Biochemist: The target is a DUF1795 domain-containing protein from the Bacteroidota/Chlorobiota group: MLKKLFFIAIIPAIFSTSIFAQETFTNEAAKVSVTLPAGWIYENTEGGIVVHPSEGGFAVFLQVLSGDDLSASLAAADQELQANYTNLQWGEAVARDVNGMSAITVDGTADGILLTVGVIDCPAPNTTLMVGAWGAPDVIERYANDIMLILGSISPAQ

The starting minibinder is: QKEWGEKSSFLYELLGSPFMGLIMAKLKGENARKFFELIRRGNGASPEEQEELLKEIEELVLKSIESPKLKEKIKKIFKEAFEKLEKKIKEQQ

Modelled complex:
């Protein structure tokens, strides 16, 4: 008595390589976007997002603010950080262009971490993007390429 | 393409972004993983459950900070967060 015959359809397996997909996040009101490398975690905040590696030790904060005065926005950010940090020390503020948007950035140190604060003039009227990047020196070194990708991807959205 | 979401995590609603930056820069490894687990559990949880989680989060954060001056600032911020949450609990009773 023959066993029940089992027919296997051999479907050519298209071997799908895992593509590390970058994810783009957009704020339509501010008309800006940012792109995350694969494997980074994002979380929503009031008026923004935060992104970080799964092991922690570093984060980038993006927050939309009202205003067109970048110097005033940076001064307000400094005041808030001074209230929350000890031994906060800033380098020199630098005016720069971020993908066609005027910006001021400043690097600093506090309490054994490295930080950068940037304020960016968004395409939307009366709108500023505050960018904060905080991290331990060793984590920043480990993820340097990913961090540059994230920060360099901050762009006008349409 | 993903939008910046409308719903904040419960912890960011209570603490705010600049203070969260300090916390996240100080937490690494197992402590960071536990921190993010506690946040995830609190999202969508009742205010009473969020209060218990907030106690665990504060303890975790404080043990990761050595500066006494910074610890005092952290305690003040968490006190304000607990007050917000207790008000929410009372409004539901």
């Amino acid at each position: 008595m023959l066993k029940k015959l089992f027919f296997i359809a051999i479907i050519p397996a298209i071997f799908s390589t895992s593509i590390f997909a970058q994810e783009t996040f957009t704020n339509e009101a501010a008309k800006v976007s940012v792109t995350l490398p694969a494997g980074w975690i994002y979380e929503n905040t009031e008026g923004g997002i935060v992104v970080h590696p799964s092991e922690g030790g570093f984060a980038v904060f993006l927050q939309v603010l009202s205003g067109d005065d970048l110097s005033a926005s940076l001064a307000a950010a400094d005041q808030e950080l001074q209230a929350n940090y000890t031994n906060l020390q800033w380098g020199e503020a630098v005016a720069r262009d971020v993908n066609g948007m005027s910006a001021i950035t400043v690097d600093g140190t506090a309490d054994g971490i490295l930080l950068t604060v940037g304020v960016i003039d968004c395409p939307a009227p009366n709108t500023t993007l505050m960018v904060g990047a905080w991290g331990a020196p060793d984590v920043i070194e480990r993820y340097a390429n990913d961090i540059m990708l994230i920060l360099g991807s901050i762009s006008p959205a349409q | 393409q993903k939008e910046w979401g409308e719903k904040s995590s419960f912890l960011y609603e209570l603490l705010g972004s600049p203070f969260m930056g300090l916390i996240m820069a100080k937490l690494k490894g197992e402590n960071a993983r536990k921190f993010f687990e506690l946040i995830r559990r609190g999202n969508g949880a009742s205010p009473e459950e969020q209060e218990e989680l907030l106690k665990e989060i504060e303890e975790l954060v404080l043990k990761s900070i050595e500066s006494p001056k910074l610890k005092e600032k952290i305690k003040k911020i968490f006190k304000e967060a607990f007050e917000k949450l207790e008000k929410k609990i009372k409004e539901q009773q």

Where does it sit?

Structural biologist: Its N-terminal loop lies by the target's Phe25 and Ile49, while its helices cover the strands bearing Val50, Phe61 and Trp134. All structures and effects here are computed by comparing predicted interfaces, not measured. The best design so far serves as the template.

Biochemist: Take methionine in place of the binder's Trp4, which nestles among target residues including Phe25, Ile49 and Val64, and glutamine in place of Leu27, whose backbone bonds to target Gly57. How does that mutant fare?

Structural biologist: Far worse, with no reliable predicted pose. Losing the large ring may unseat the loop, though either substitution could be responsible.

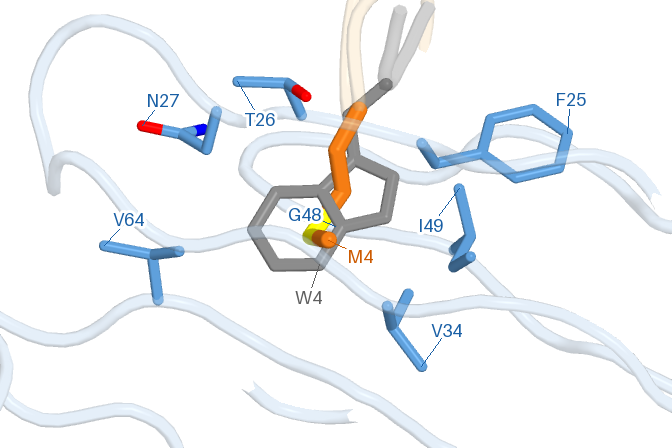
Methionine (orange) in place of Trp4 (gray), with target Phe25, Ile49 and Val64 in blue. Here and below, any dashes link polar atoms that lie close in one sampled model; the discussion ignores those that don't recur across predictions.

Biochemist: Where does methionine in place of Ser17, with histidine in place of Phe36, land? The old residues touch the target's Phe61 and His52, respectively.

Structural biologist: Far above the start in predicted binding, so it becomes the template. Met17 reaches beyond Phe61 to the target's Met130 and Trp134, while His36 keeps His52 and hydrogen-bonds to target Glu43. Better hydrophobic filling and the new bond may both contribute.

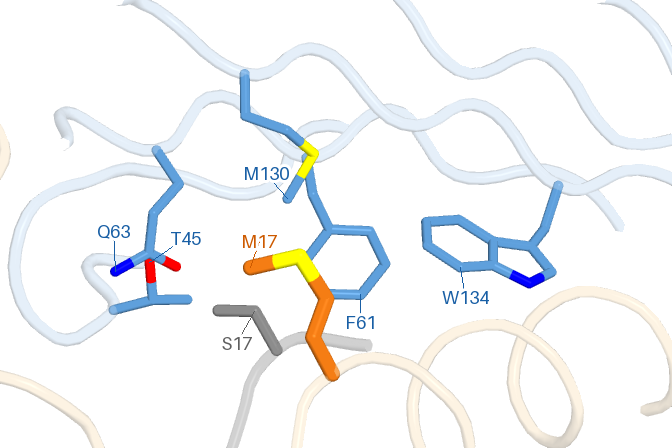
Methionine in place of Ser17, near target Phe61, Met130 and Trp134.

Biochemist: Before I order glycine in place of the pocket-filling Trp4 and histidine in place of Tyr12, does that hurt? Tyr12 bonds to target Glu43 and lies against Thr45, Val50 and Phe61.

Structural biologist: Yes, predicted binding suffers badly, and the placement becomes uncertain. Glycine has no side chain, so presumably nothing in this mutant fills the pocket. Histidine's share is unknown.

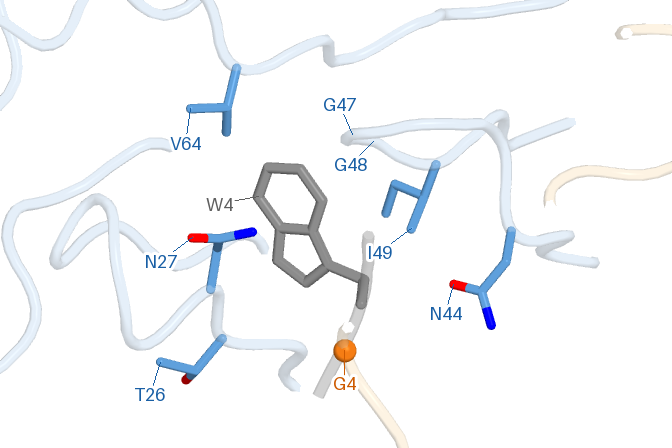
Glycine in place of Trp4, overlaid on the earlier pose, near target Asn27, Ile49 and Val64.

Biochemist: Keep or cut lysine in place of Trp4, with tyrosine in place of His36, the partner of target Glu43 and His52?

Structural biologist: Cut; modelled binding worsens greatly, without a trustworthy pose. Burying a charge in a greasy pocket is probably costly, although tyrosine may also matter.

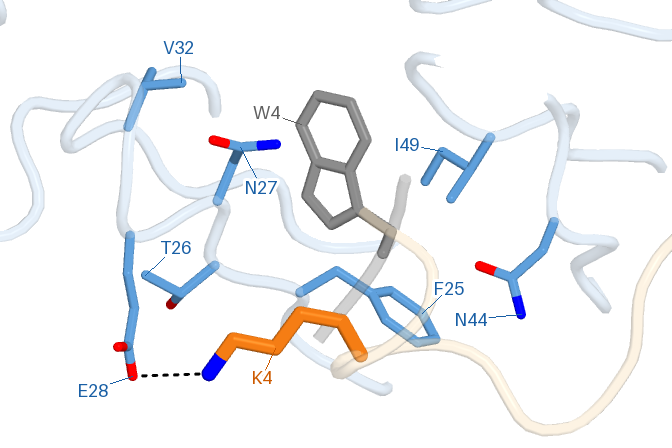
Lysine in place of Trp4, near target Phe25, Val32 and Ile49.

Biochemist: Explain the effect of phenylalanine in place of Glu3, histidine in place of Tyr12, and tyrosine in place of Met24. Glu3 sits by the target's like-charged Glu28, Tyr12 bonds to Glu43, and Met24 covers Val50, His52, Ala59 and Phe61.

Structural biologist: They enhance predicted binding, and all carry forward. Phe3 rests against the target's Thr26 and Glu28 without the repulsion. His12 keeps its packing but loses the Glu43 bond, as does the binder's His36. Tyr24 bonds to Glu43 instead while covering methionine's patch. A ring tipped with a hydroxyl seems suited to a hydrophobic surface with an acidic edge, but the credit cannot be divided.

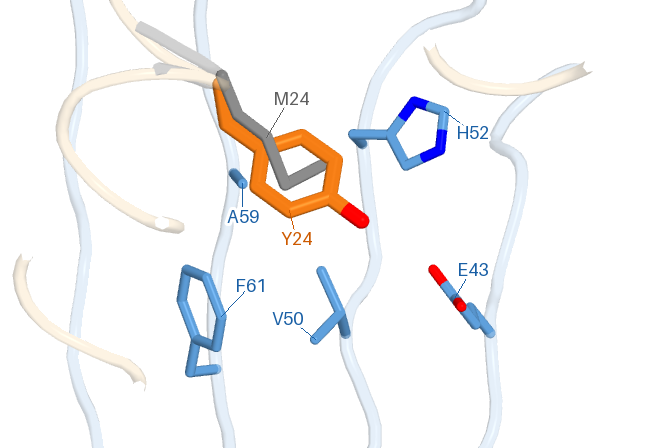
Tyrosine in place of Met24, near target Glu43, Val50, His52 and Phe61.

Biochemist: Is tryptophan in place of that Tyr24 bad news, together with glutamine in place of Leu27, Gly57's backbone partner?

Structural biologist: Yes, predicted binding falls sharply. Gln27 preserves the backbone bond, but Trp24 loses the target's Glu43, Val50 and Phe61. The bulkier ring probably fits poorly, and it has no hydroxyl.

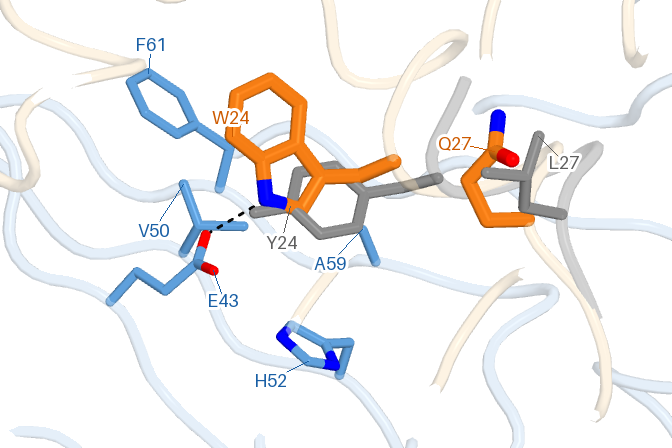
Tryptophan in place of Tyr24 and glutamine in place of Leu27, with target Glu43, Val50 and Phe61.

Biochemist: How does methionine in place of Gly21 fare, with arginine in place of Lys26? Gly21 only grazes the target's Phe61, Tyr85 and Trp134; Lys26 touches Ile113 and bonds to Asp111's backbone.

Structural biologist: Worse, by prediction. Arg26 reproduces lysine's contacts. Met21 meets the target's Ala59, Phe61 and Trp134, but the binder's Met17 loses Trp134 and His12 loses Phe61, suggesting that the added bulk crowds its neighbours.

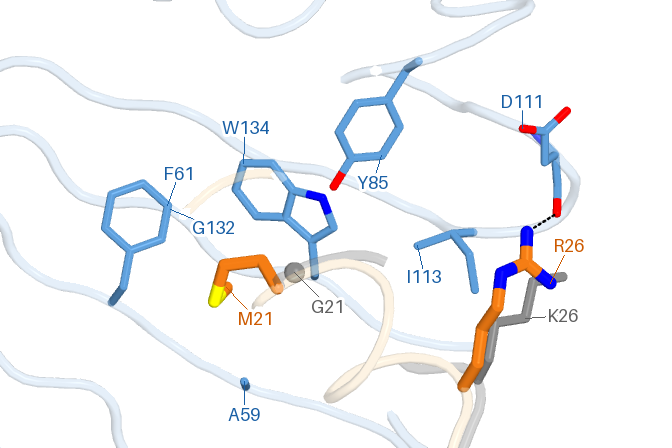
Methionine in place of Gly21 and arginine in place of Lys26, with target Phe61, Asp111 and Trp134.

Biochemist: Where does phenylalanine in place of Met17 land, with lysine in place of Gly29? Met17 touches the target's Phe61, Met130 and Trp134; Gly29 bonds to Glu55's backbone.

Structural biologist: Far below the template in the model. Phe17 keeps the same partners, and Lys29 adds a salt bridge to Glu55, while the binder's Lys28 loses its bridge to target Asp138. These contacts don't explain so large a drop.

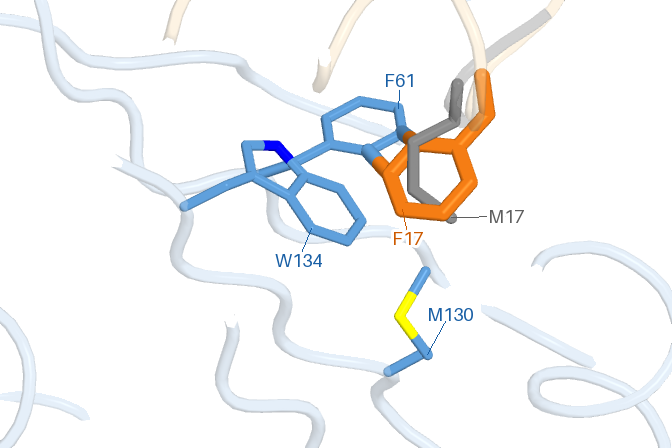
Phenylalanine in place of Met17, near target Phe61, Met130 and Trp134.

Biochemist: Would I hurt binding by ordering glutamine in place of Tyr24 and tyrosine in place of the binder's Asn43? Both old residues hydrogen-bond to the target's Glu43.

Structural biologist: Yes, it is predicted to suffer greatly. Both bonds vanish, Tyr43 finds no stable partner, and Gln24's packing shrinks to target Ala59. Glutamine probably cannot cover the patch as the ring does.

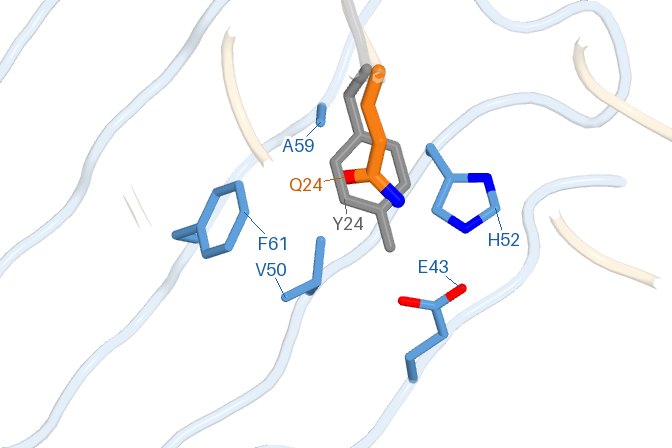
Glutamine in place of Tyr24, near target Glu43, Val50, Ala59 and Phe61.

Biochemist: What is your call on aspartate in place of Glu6, leucine in place of Lys7, and histidine in place of Leu27? Glu6 brushes the target's Asn44 and Thr45. Lys7 touches Asn44 and bonds to Glu46's backbone, as Leu27 does to Gly57's.

Structural biologist: Cut; computed binding is far worse. With no dependable pose, the contacts offer no explanation.

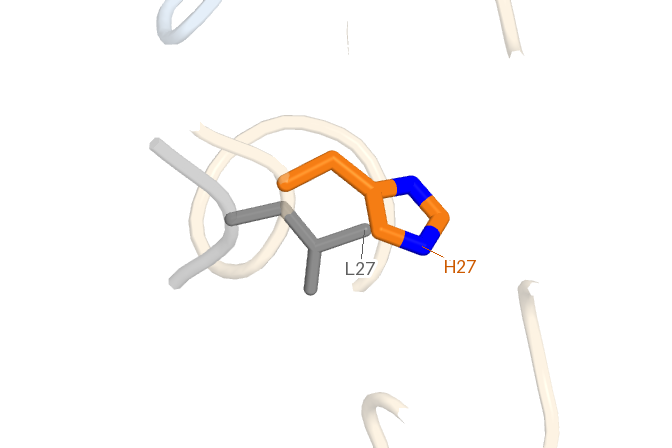
Histidine in place of Leu27, with no target residue close enough to draw.

Biochemist: What does lysine in place of Pro18 do, with valine in place of Met20? Pro18 meets the target's Glu80, Leu81, Asn84 and Tyr85; Met20 leans on Phe61.

Structural biologist: The pair severely impairs predicted binding. Lys18 forms a salt bridge with Glu80 but gives up Asn84 and Tyr85, and Val20 no longer reaches Phe61. The charge pair apparently cannot repay the lost close fit.

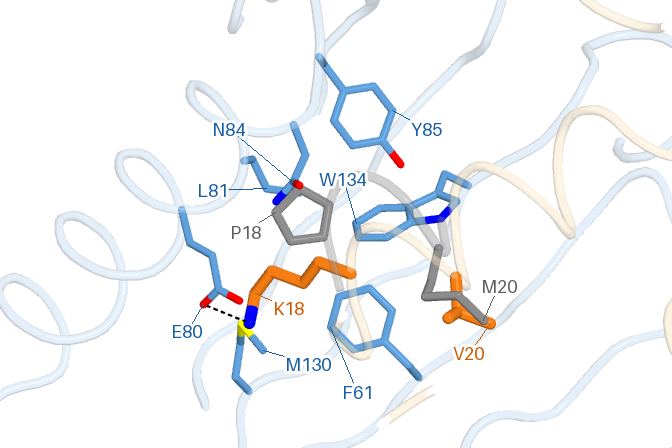
Lysine in place of Pro18 and valine in place of Met20, with target Phe61, Glu80 and Tyr85.

Biochemist: Is valine in place of Trp4 bad news, with leucine in place of Lys28? Trp4 still fills its pocket, and Lys28 bridges to target Asp138 and touches Gly57 and Val139.

Structural biologist: Yes, predicted binding drops steeply. Val4 touches only target Gly47, Leu28 loses the salt bridge, and the binder's Gln1 takes over contacts from Lys2. Either loss, pocket packing or charge pairing, could be to blame.

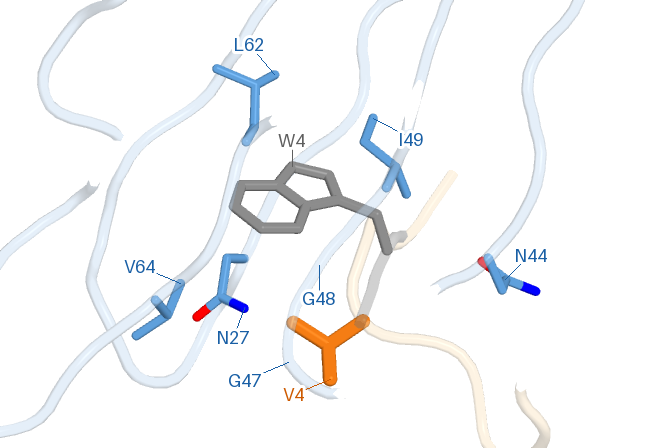
Valine in place of Trp4, near target Gly47, Ile49 and Val64.

Biochemist: How does glycine in place of Trp4 fare on this template, with leucine in place of His36, which touches and hydrogen-bonds to target His52?

Structural biologist: Better in the prediction, making it the new template. Leu36 still lies against His52. The loop shifts: Gly4 bonds to the backbones of target Gly47 and Gly48, and the binder's Phe3 now settles against Phe25 and Ile49, taking over part of tryptophan's site. The earlier glycine mutant lacked Phe3, which may explain the reversal, and glycine may permit a backbone shape that valine resists. Leucine's contribution is not isolated.

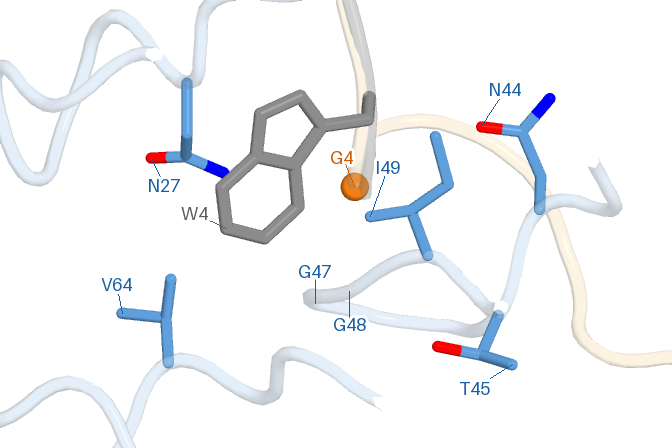
Glycine in place of Trp4, near target Gly47, Gly48 and Ile49.

Biochemist: Where does lysine in place of Met17 land, with tyrosine in place of Lys73? Met17 holds its hydrophobic patch, and Lys73 bridges to target Asp111.

Structural biologist: Below the template in predicted binding. Lys17 keeps the target's Phe61 but trades Met130 and Trp134 for a hydrogen bond to Gln63. Tyr73 swaps its bridge for a bond to Asn84's backbone. Lost hydrophobic packing is a plausible cause.

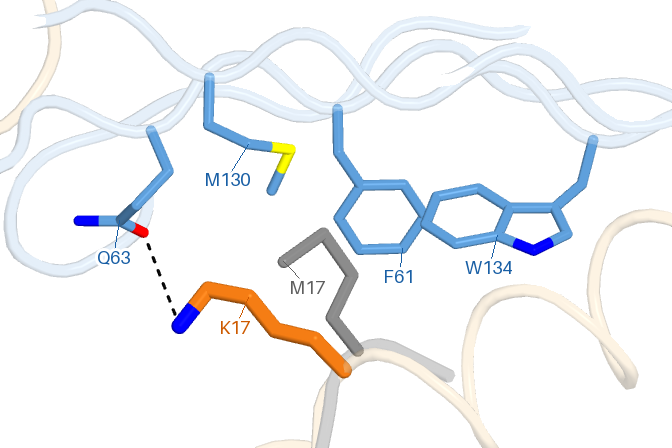
Lysine in place of Met17, near target Phe61, Gln63, Met130 and Trp134.

Biochemist: Does it hurt to order proline in place of Ser8, glutamate in place of Lys28, and lysine in place of Glu59? Ser8 contacts the target's Thr45 and Glu46, Lys28 pairs with Asp138, and Glu59 has no lasting partner.

Structural biologist: No, it is predicted to be essentially neutral, and the template stays. Pro8 rests on Thr45 and Glu46, and Lys59 remains unengaged. Glu28 sits near the like-charged Asp138 but bridges to target Arg142, which may compensate.

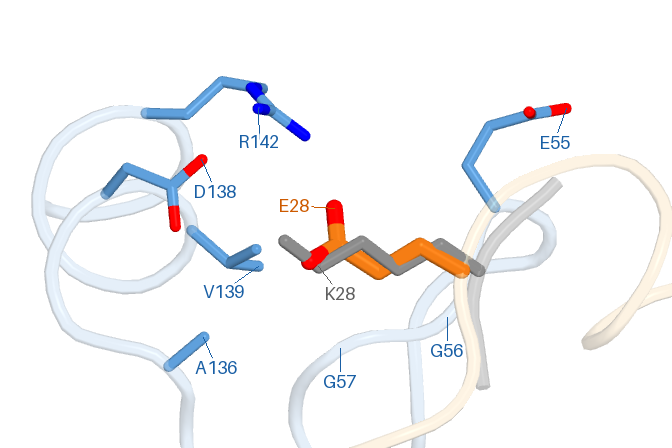
Glutamate in place of Lys28, near target Asp138, Val139 and Arg142.

Biochemist: Keep, cut or indifferent on valine in place of Leu27 and leucine in place of Lys73, the partners of target Gly57 and Asp111?

Structural biologist: Indifferent; modelled binding is about flat, so neither is adopted. Val27 keeps the backbone bond, while Leu73 loses the salt bridge and merely skims target Asn84. That bridge seems dispensable.

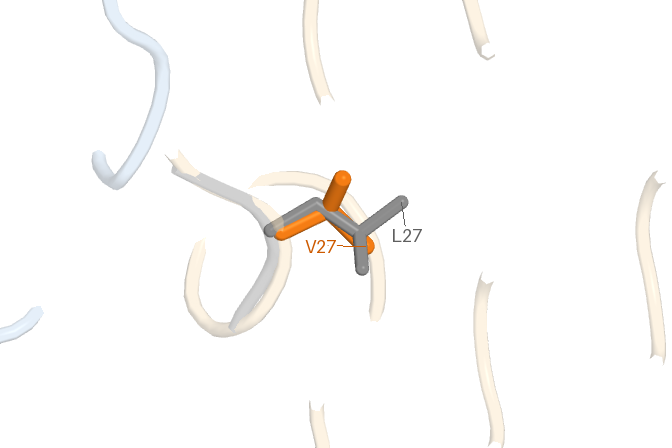
Valine in place of Leu27, with no target residue close enough to draw.

Biochemist: Which design is best overall?

Structural biologist: The one carrying Phe3, Gly4, His12, Met17, Tyr24 and Leu36, predicted with a confident interface to bind far better than the start: QKFGGEKSSFLHELLGMPFMGLIYAKLKGENARKFLELIRRGNGASPEEQEELLKEIEELVLKSIESPKLKEKIKKIFKEAFEKLEKKIKEQQ

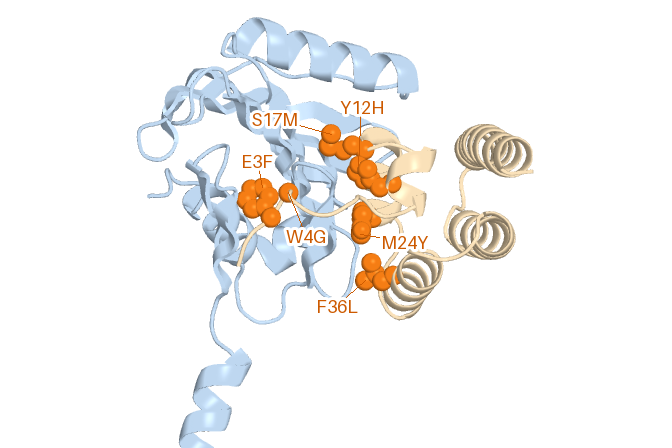
The final complex, with the target pale blue, the binder pale orange and side chains differing from the start as orange spheres.

Biochemist: So what does this target want?

Structural biologist: The predictions favor an aromatic ring by the target's Phe25 and Ile49, from either the binder's Trp4 or Phe3 followed by glycine. Around target Phe61 they favor flexible, hydrophobic Met17 reaching Met130 and Trp134, and Tyr24 covering Val50 while bonding to Glu43, with Pro18, Met20 and tiny Gly21 retained. Binder position 27 contributes through its backbone, and the peripheral charges at 28 and 73 look negotiable.

Most substitutions come in groups, so individual blame is inferred. Still, the predictions argue against leaving the pocket without a ring, putting lysine or phenylalanine at 17, replacing Tyr24 with tryptophan or glutamine, or trading snug packing for an extra salt bridge.